The target is an acylphosphatase from Lentisphaerota.

Target sequence: MSDIARCVRVHGRVTGVGFRYATLRQAGPYGTLKGYVRNVDSFTVECLLQGETGEVQAMVAWLRQGPPSARVTDFQVAEMPLDPELPTFQMTF

Starting nanobody, numbered sequentially rather than by an antibody scheme: QVQLVESGGGLVQAGGSLRLSCAASGFTLSLYWTAWYRQAPGKEREWVAAINPVLLTTKYADSVKGRFTISRDNAKNTVYLQMNSLKPEDTAVYYCYVFADGSYWGQGTQVTVSA

Predicted complex (target, then binder):
């Protein structure tokens, strides 16, 4: 199995709408995910994902819309180098 | 609007040192994952070093560990790459990279290490 890492930036009405908690719930079934989700500013959520390719790709696809309460207006993804010291997927501030 | 301007490259003898700078405008550098990449002629661009501002960590490619140091000065909105014990294989164009509301690259600065 190959691991990949991606950093996702989601813009819009994405703070104060439960986005970070929804992201954690969405990640819960996956066994390999490392990284974090955080609010960058009032309009931006950042999610760093590392893990099994299928799990990361599934999370990236979900993040494009987020929970029903969110309104995503822009979505950016960057490839990241692998970091074996990343923590298990968590919410940060 | 958003700009990254690199400087500090040049010609140096093996064993020497250089300090690269990348000054950012249009955004606050300390909020975002910031890295240095390099590309030698005929090779793919490779990651060199990064700062993760969330985890407060620095990471390095194996080929440069112990010789290169990434740092930043938040007051100057600038990231640095201190390169010590330079080798001819470090010869490349070095690029500053920031992932903010998108991917931003500097213009690149040439580093040439002679034997």

All structures and binding changes here are computed predictions, not measurements.

## Trial 1: Y97F

Tyr97, in the binder's CDR3 loop, only grazes the target's Ala78. Is Y97F, which removes its hydroxyl, likely to make the binder stickier?

No, it is predicted to be less sticky, and the starting design remains the running best. The variant cannot be placed reliably on the target, and so faint an original contact does not explain the loss.

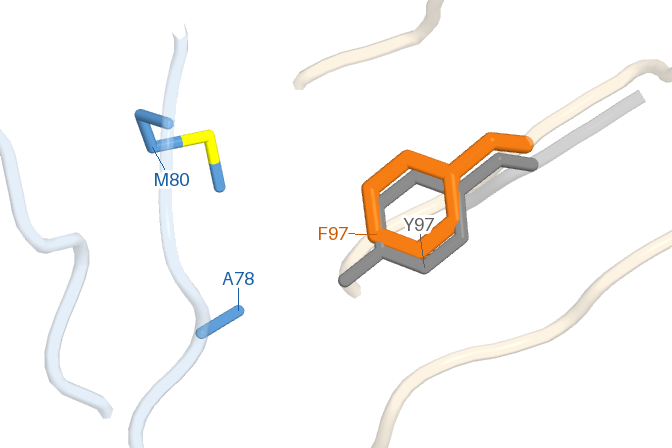
Y97F near target Ala78 and Met80, with the old side chain gray, the new one orange and target residues blue. In every panel, a dashed line is a polar contact in that particular model; only those that persist from model to model count as bonds in the text.

## Trial 2: Y32K

Tyr32 in CDR1 rests against the target's Arg9 and Val40. What is the impact of Y32K on binding strength?

Predicted binding strength falls sharply, and the mutation is dropped. No trustworthy bound structure emerges. Lysine probably gives up the ring's broad packing surface while bringing a positive charge close to Arg9.

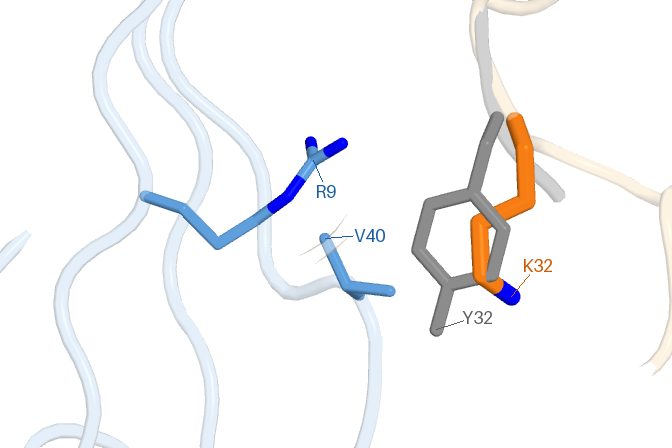
Y32K overlaid on the earlier design's pose, with target Arg9 and Val40.

## Trial 3: L55W

Leu55 in CDR2 lies against the target's Tyr36 and Pro87. Does L55W strengthen binding?

No, modelled binding gets weaker, so leucine stays. Where the tryptophan would sit is uncertain. It is hydrophobic too, but its large, rigid rings may fit this spot less well than leucine does.

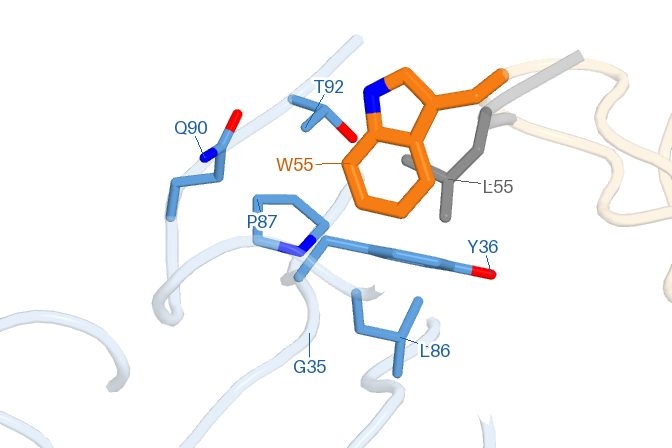
L55W among target residues including Tyr36, Leu86 and Pro87.

## Trial 4: Y97R

Y97R puts a positive charge where the binder's Tyr97 brushes the target's Ala78. Is it likely to make the binder stickier?

No, it is predicted to be far less sticky, and tyrosine is kept. The model finds no dependable binding position. The contacts explain neither this loss nor the one with phenylalanine, though the whole tyrosine may help support the binder's own shape.

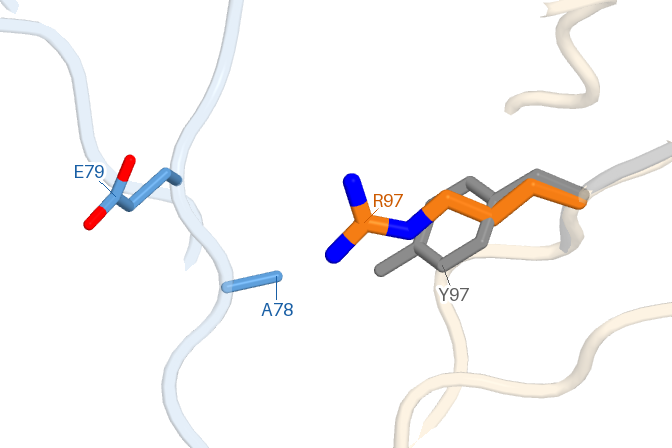
Y97R superimposed on the earlier design's pose, near target Ala78 and Glu79.

## Trial 5: F99L

Phe99 in CDR3 nestles among the target's Cys7, Arg9, Gln76, Val77, Ala78 and Met80, and makes a backbone hydrogen bond to Arg9. How does F99L affect binding strength?

Computed binding strength drops steeply, and the running best is unchanged. The new contacts cannot be read with confidence. Leucine is nonpolar but smaller and not flat, so it probably cannot fill the space the ring occupies against the target's strands.

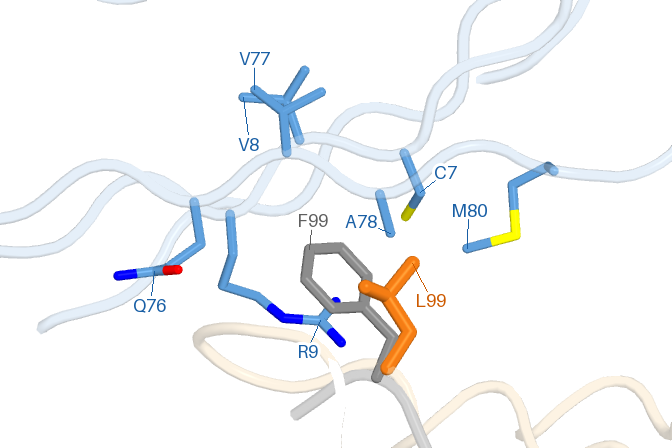
F99L placed on the earlier design's pose, with target Cys7 to Arg9, Gln76 to Ala78, and Met80.

## Trial 6: Y32E

Y32E offers a negative charge where the binder's Tyr32 meets the target's Arg9 and Val40. Does it strengthen binding?

No, binding is predicted to weaken, so Tyr32 stays. The bound arrangement is uncertain, but the loss is milder than with lysine. That suggests a negative charge is better tolerated beside Arg9, while neither charge replaces the aromatic packing.

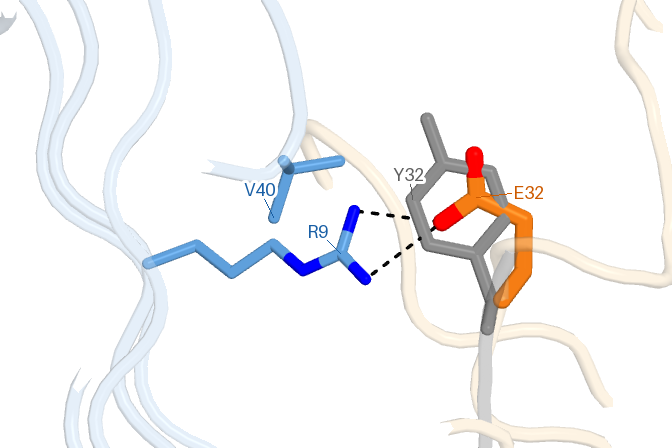
Y32E beside target Arg9 and Val40.

## Trial 7: L55K

The binder's Leu55 presents a nonpolar surface to the target's Tyr36 and Pro87. Is L55K likely to make the binder stickier?

No, the prediction is a less sticky binder, and the mutation is set aside. No reliable placement is found. With both lysine and tryptophan faring worse, these target rings seem to prefer an uncharged partner of moderate size.

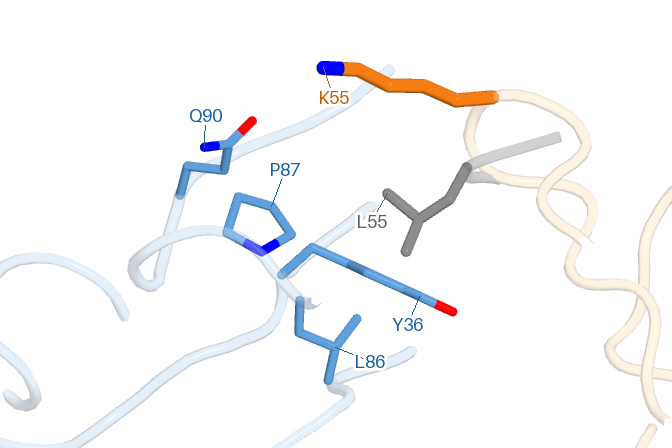
L55K with target Tyr36, Leu86, Pro87 and Gln90.

## Trial 8: A100E

Ala100 in CDR3 makes a backbone hydrogen bond to the target's Arg9. What does A100E do to binding strength?

Predicted binding strength decreases, and alanine is retained. A salt bridge to Arg9 might seem plausible, but the structure is too uncertain to show one. A backbone bond needs no side-chain charge, and the larger glutamate may disturb the loop's fit.

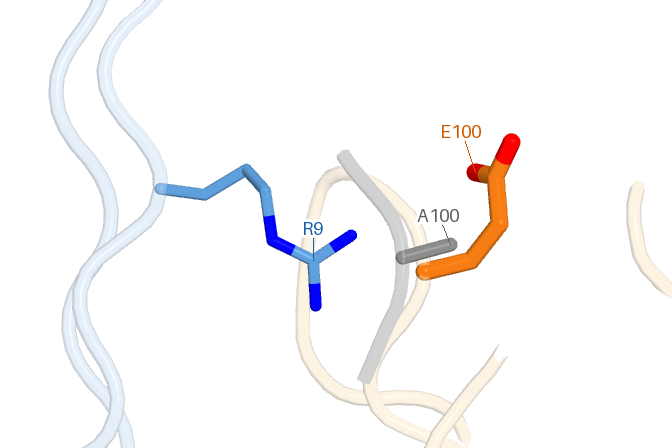
A100E next to target Arg9.

## Trial 9: D101E

Asp101 in CDR3 makes only glancing contact with the target's Asp74 and Gln76. Does D101E strengthen binding?

Yes, it strengthens predicted binding, and D101E joins the running best. Glu101 skims the same residues and now the target's Arg9 as well. Its extra methylene may let the charged end settle more comfortably, although such light contacts do not establish the cause.

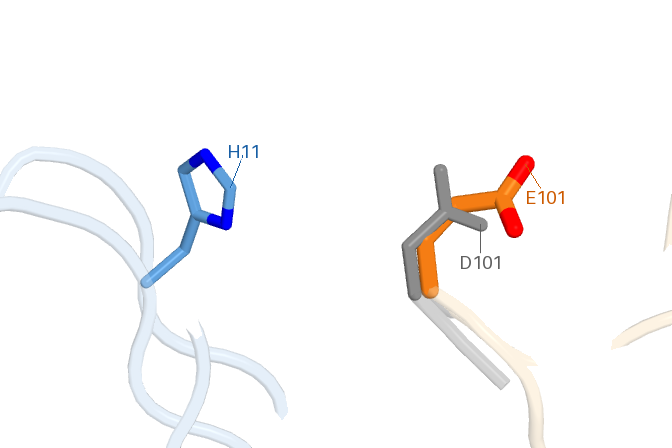
D101E near target His11.

## Trial 10: K59R

In the running best, Lys59 in CDR2 leans on the target's Asp83 and forms salt bridges with Asp83 and Glu85. Is K59R likely to make the binder stickier?

Yes, it is predicted to be stickier, and K59R is carried forward with D101E. Arg59 keeps the salt bridges and also presses against Glu85. Its broad guanidinium group probably spans this acidic loop better than lysine's compact amine.

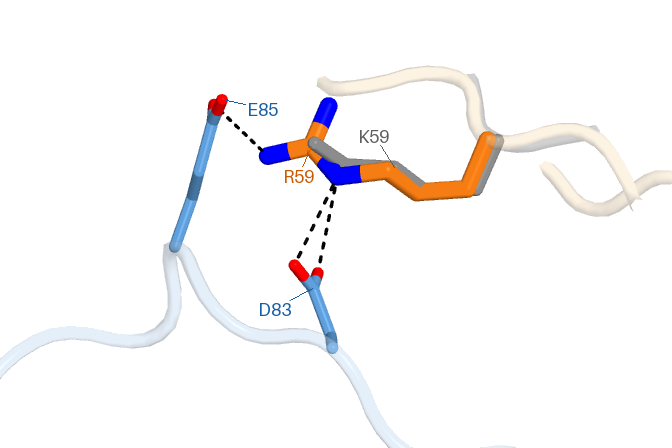
K59R with target Asp83 and Glu85.

## Trial 11: Y32K

With Glu101 and Arg59 in place, the binder's Tyr32 still sits against the target's Arg9 and Val40. What impact does Y32K have now?

Modelled binding strength again falls sharply, and the mutation is discarded. Once more there is no credible bound arrangement. The gains elsewhere apparently cannot offset losing the ring and placing like charges together.

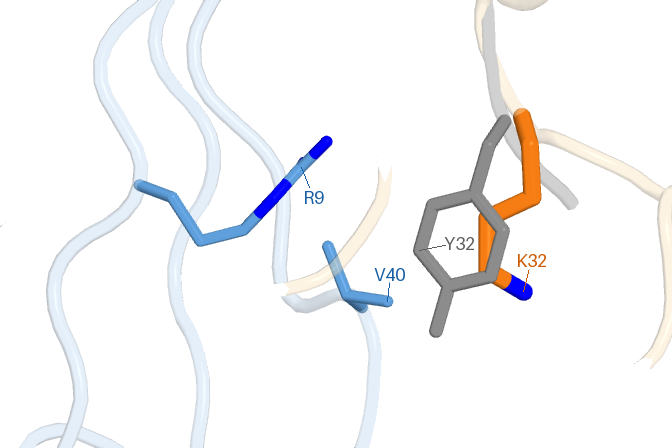
Y32K laid over the earlier design's pose, beside target Arg9 and Val40.

## Trial 12: E101R

The binder's Glu101 now lightly brushes the target's Arg9 and Gln76. Does reversing its charge with E101R strengthen binding?

No, predicted binding stays about the same, so Glu101 remains. Arg101 lies against the target's His11 and forms a salt bridge with Asp74, but the cost of shedding water and ordering a flexible side chain may cancel the benefit. Since glutamate beats aspartate and arginine roughly matches glutamate, length may matter more here than charge.

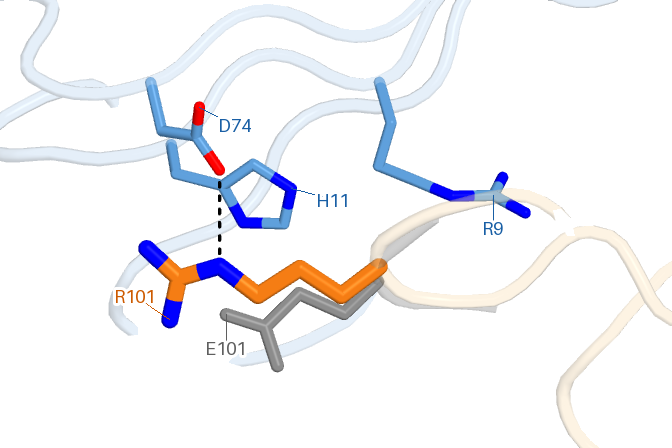
E101R among target Arg9, His11 and Asp74.

## Trial 13: L31V

Leu31 in CDR1 makes a backbone hydrogen bond to the target's Arg38. Is L31V likely to make the binder stickier?

No, stickiness is expected to be essentially unchanged, and the running best keeps leucine. Val31 makes the same bond. Because the contact runs through the main chain, the choice between these side chains probably matters little.

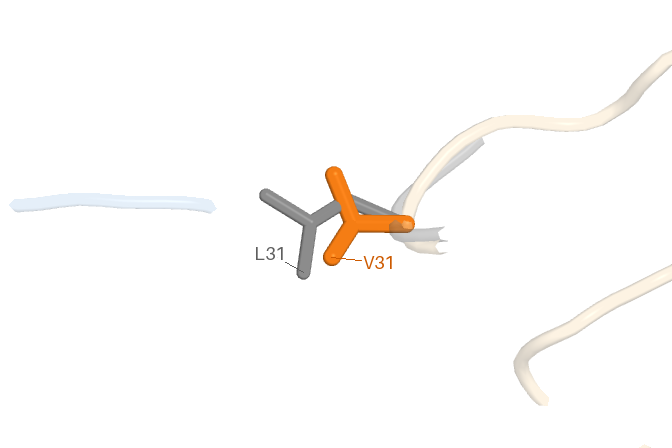
L31V, with no target residue close enough to be drawn.

## Trial 14: F99L

The binder's Phe99 now contacts the target's Val8 as well as Cys7, Arg9, Gln76, Val77, Ala78 and Met80, and retains its backbone bond to Arg9. How does F99L affect binding strength in this setting?

Predicted binding strength again suffers a large loss, so Phe99 stays. The variant cannot be positioned with confidence. The repeated result suggests that the ring is an anchor whose size and shape matter beyond simple hydrophobicity.

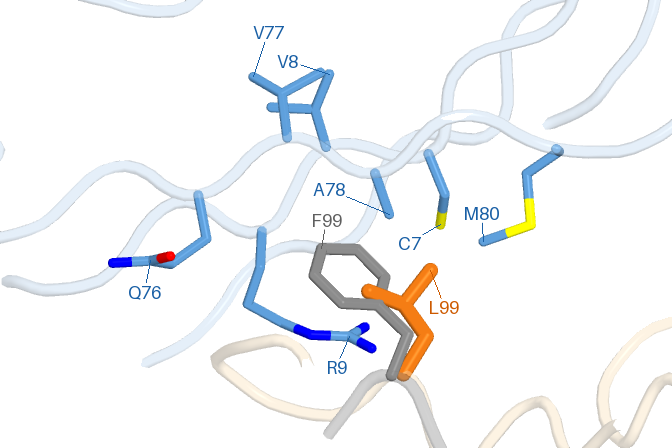
F99L overlaid on the earlier design's pose, with target Cys7 to Arg9, Gln76 to Ala78, and Met80.

## Trial 15: V54A

Val54 in CDR2 touches the target's Tyr36, Arg38 and Thr92. Does trimming it with V54A strengthen binding?

Yes, computed binding is stronger, and V54A joins D101E and K59R in the running best. Ala54 stays against Tyr36 and Arg38 but no longer reaches Thr92. Branched valine may have crowded this spot, so a lone methyl group could let the loop seat more easily.

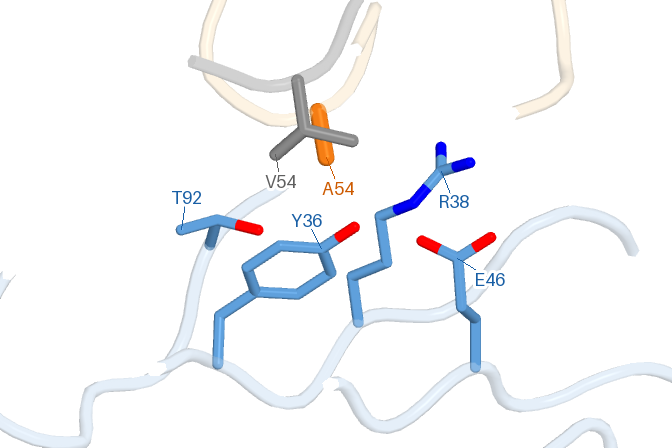
V54A with target Tyr36, Arg38, Glu46 and Thr92.

## Trial 16: W33F

Trp33 in CDR1 rests on the target's Met80 and Pro81. Is W33F likely to make the binder stickier?

No, it is predicted to be less sticky, and tryptophan is kept. Phe33 touches the same residues, but its smaller ring probably covers less of their nonpolar surface.

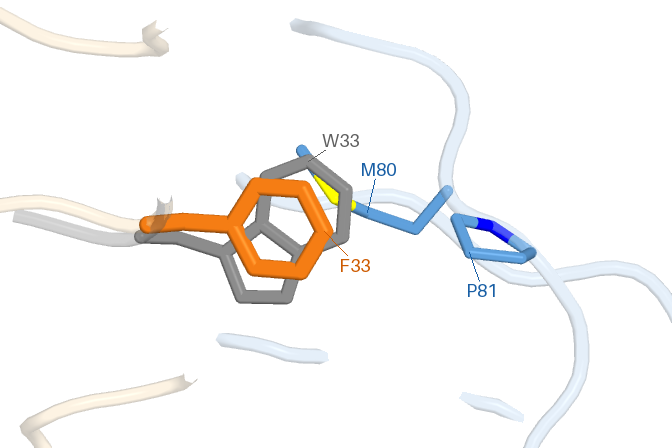
W33F beside target Met80 and Pro81.

## Trial 17: N52Y

Asn52 in CDR2 sits against the target's Tyr36 and hydrogen-bonds to it. What is the impact of N52Y on binding strength?

Predicted binding strength decreases, so Asn52 stays. Tyr52 leaves Tyr36 for the target's Leu48. The binder's Ala54 gains a backbone hydrogen bond to target Thr92, but Arg59 loses its packing against target Glu85, and Phe99 against target Met80. The bulky ring seems to sacrifice a well-placed polar contact and shift the wider interface.

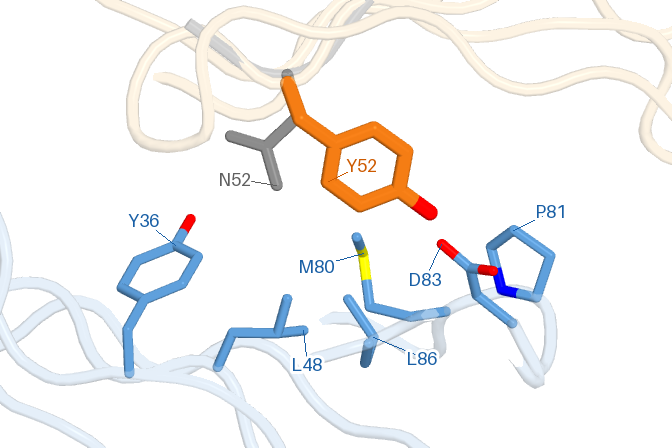
N52Y among target residues including Tyr36, Leu48 and Met80.

## What this target wants

The overall best design carries V54A, K59R and D101E. It is predicted to bind far better than the starting nanobody, and its interface is modelled with confidence.

Final sequence: QVQLVESGGGLVQAGGSLRLSCAASGFTLSLYWTAWYRQAPGKEREWVAAINPALLTTRYADSVKGRFTISRDNAKNTVYLQMNSLKPEDTAVYYCYVFAEGSYWGQGTQVTVSA

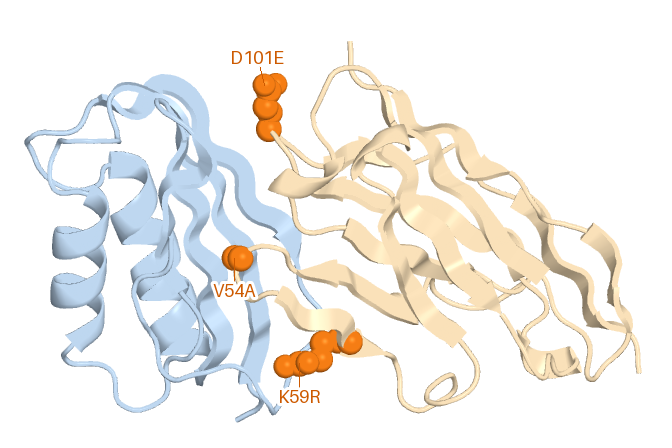
The final complex, with the target pale blue, the binder pale orange and side chains that differ from the start as orange spheres.

The predictions favor an interface built on the binder's aromatic residues: Phe99 against the target's strands around Cys7 and Val77, Tyr32 against Arg9 and Val40, and Trp33 over Met80 and Pro81. The binder's framework Trp47 also meets Pro81, though no trial tests it. Tyrosine is preferred at binder position 97 despite its slight contact.

Around the target's Tyr36, they favor modest side chains on the binder: hydrogen-bonding Asn52, small Ala54 and nonpolar Leu55. The target's acidic Asp83 and Glu85 suit arginine at binder position 59. Binder residues 31 and 100 make backbone bonds to target Arg38 and Arg9 respectively, with leucine or valine acceptable at 31 and alanine preferred to glutamate at 100. Position 101 accepts a long side chain of either charge.

The predictions argue against shrinking the binder's rings at 33 and 99, placing charges at 32, 55 or 97, and adding bulk at 52, 54 or 55.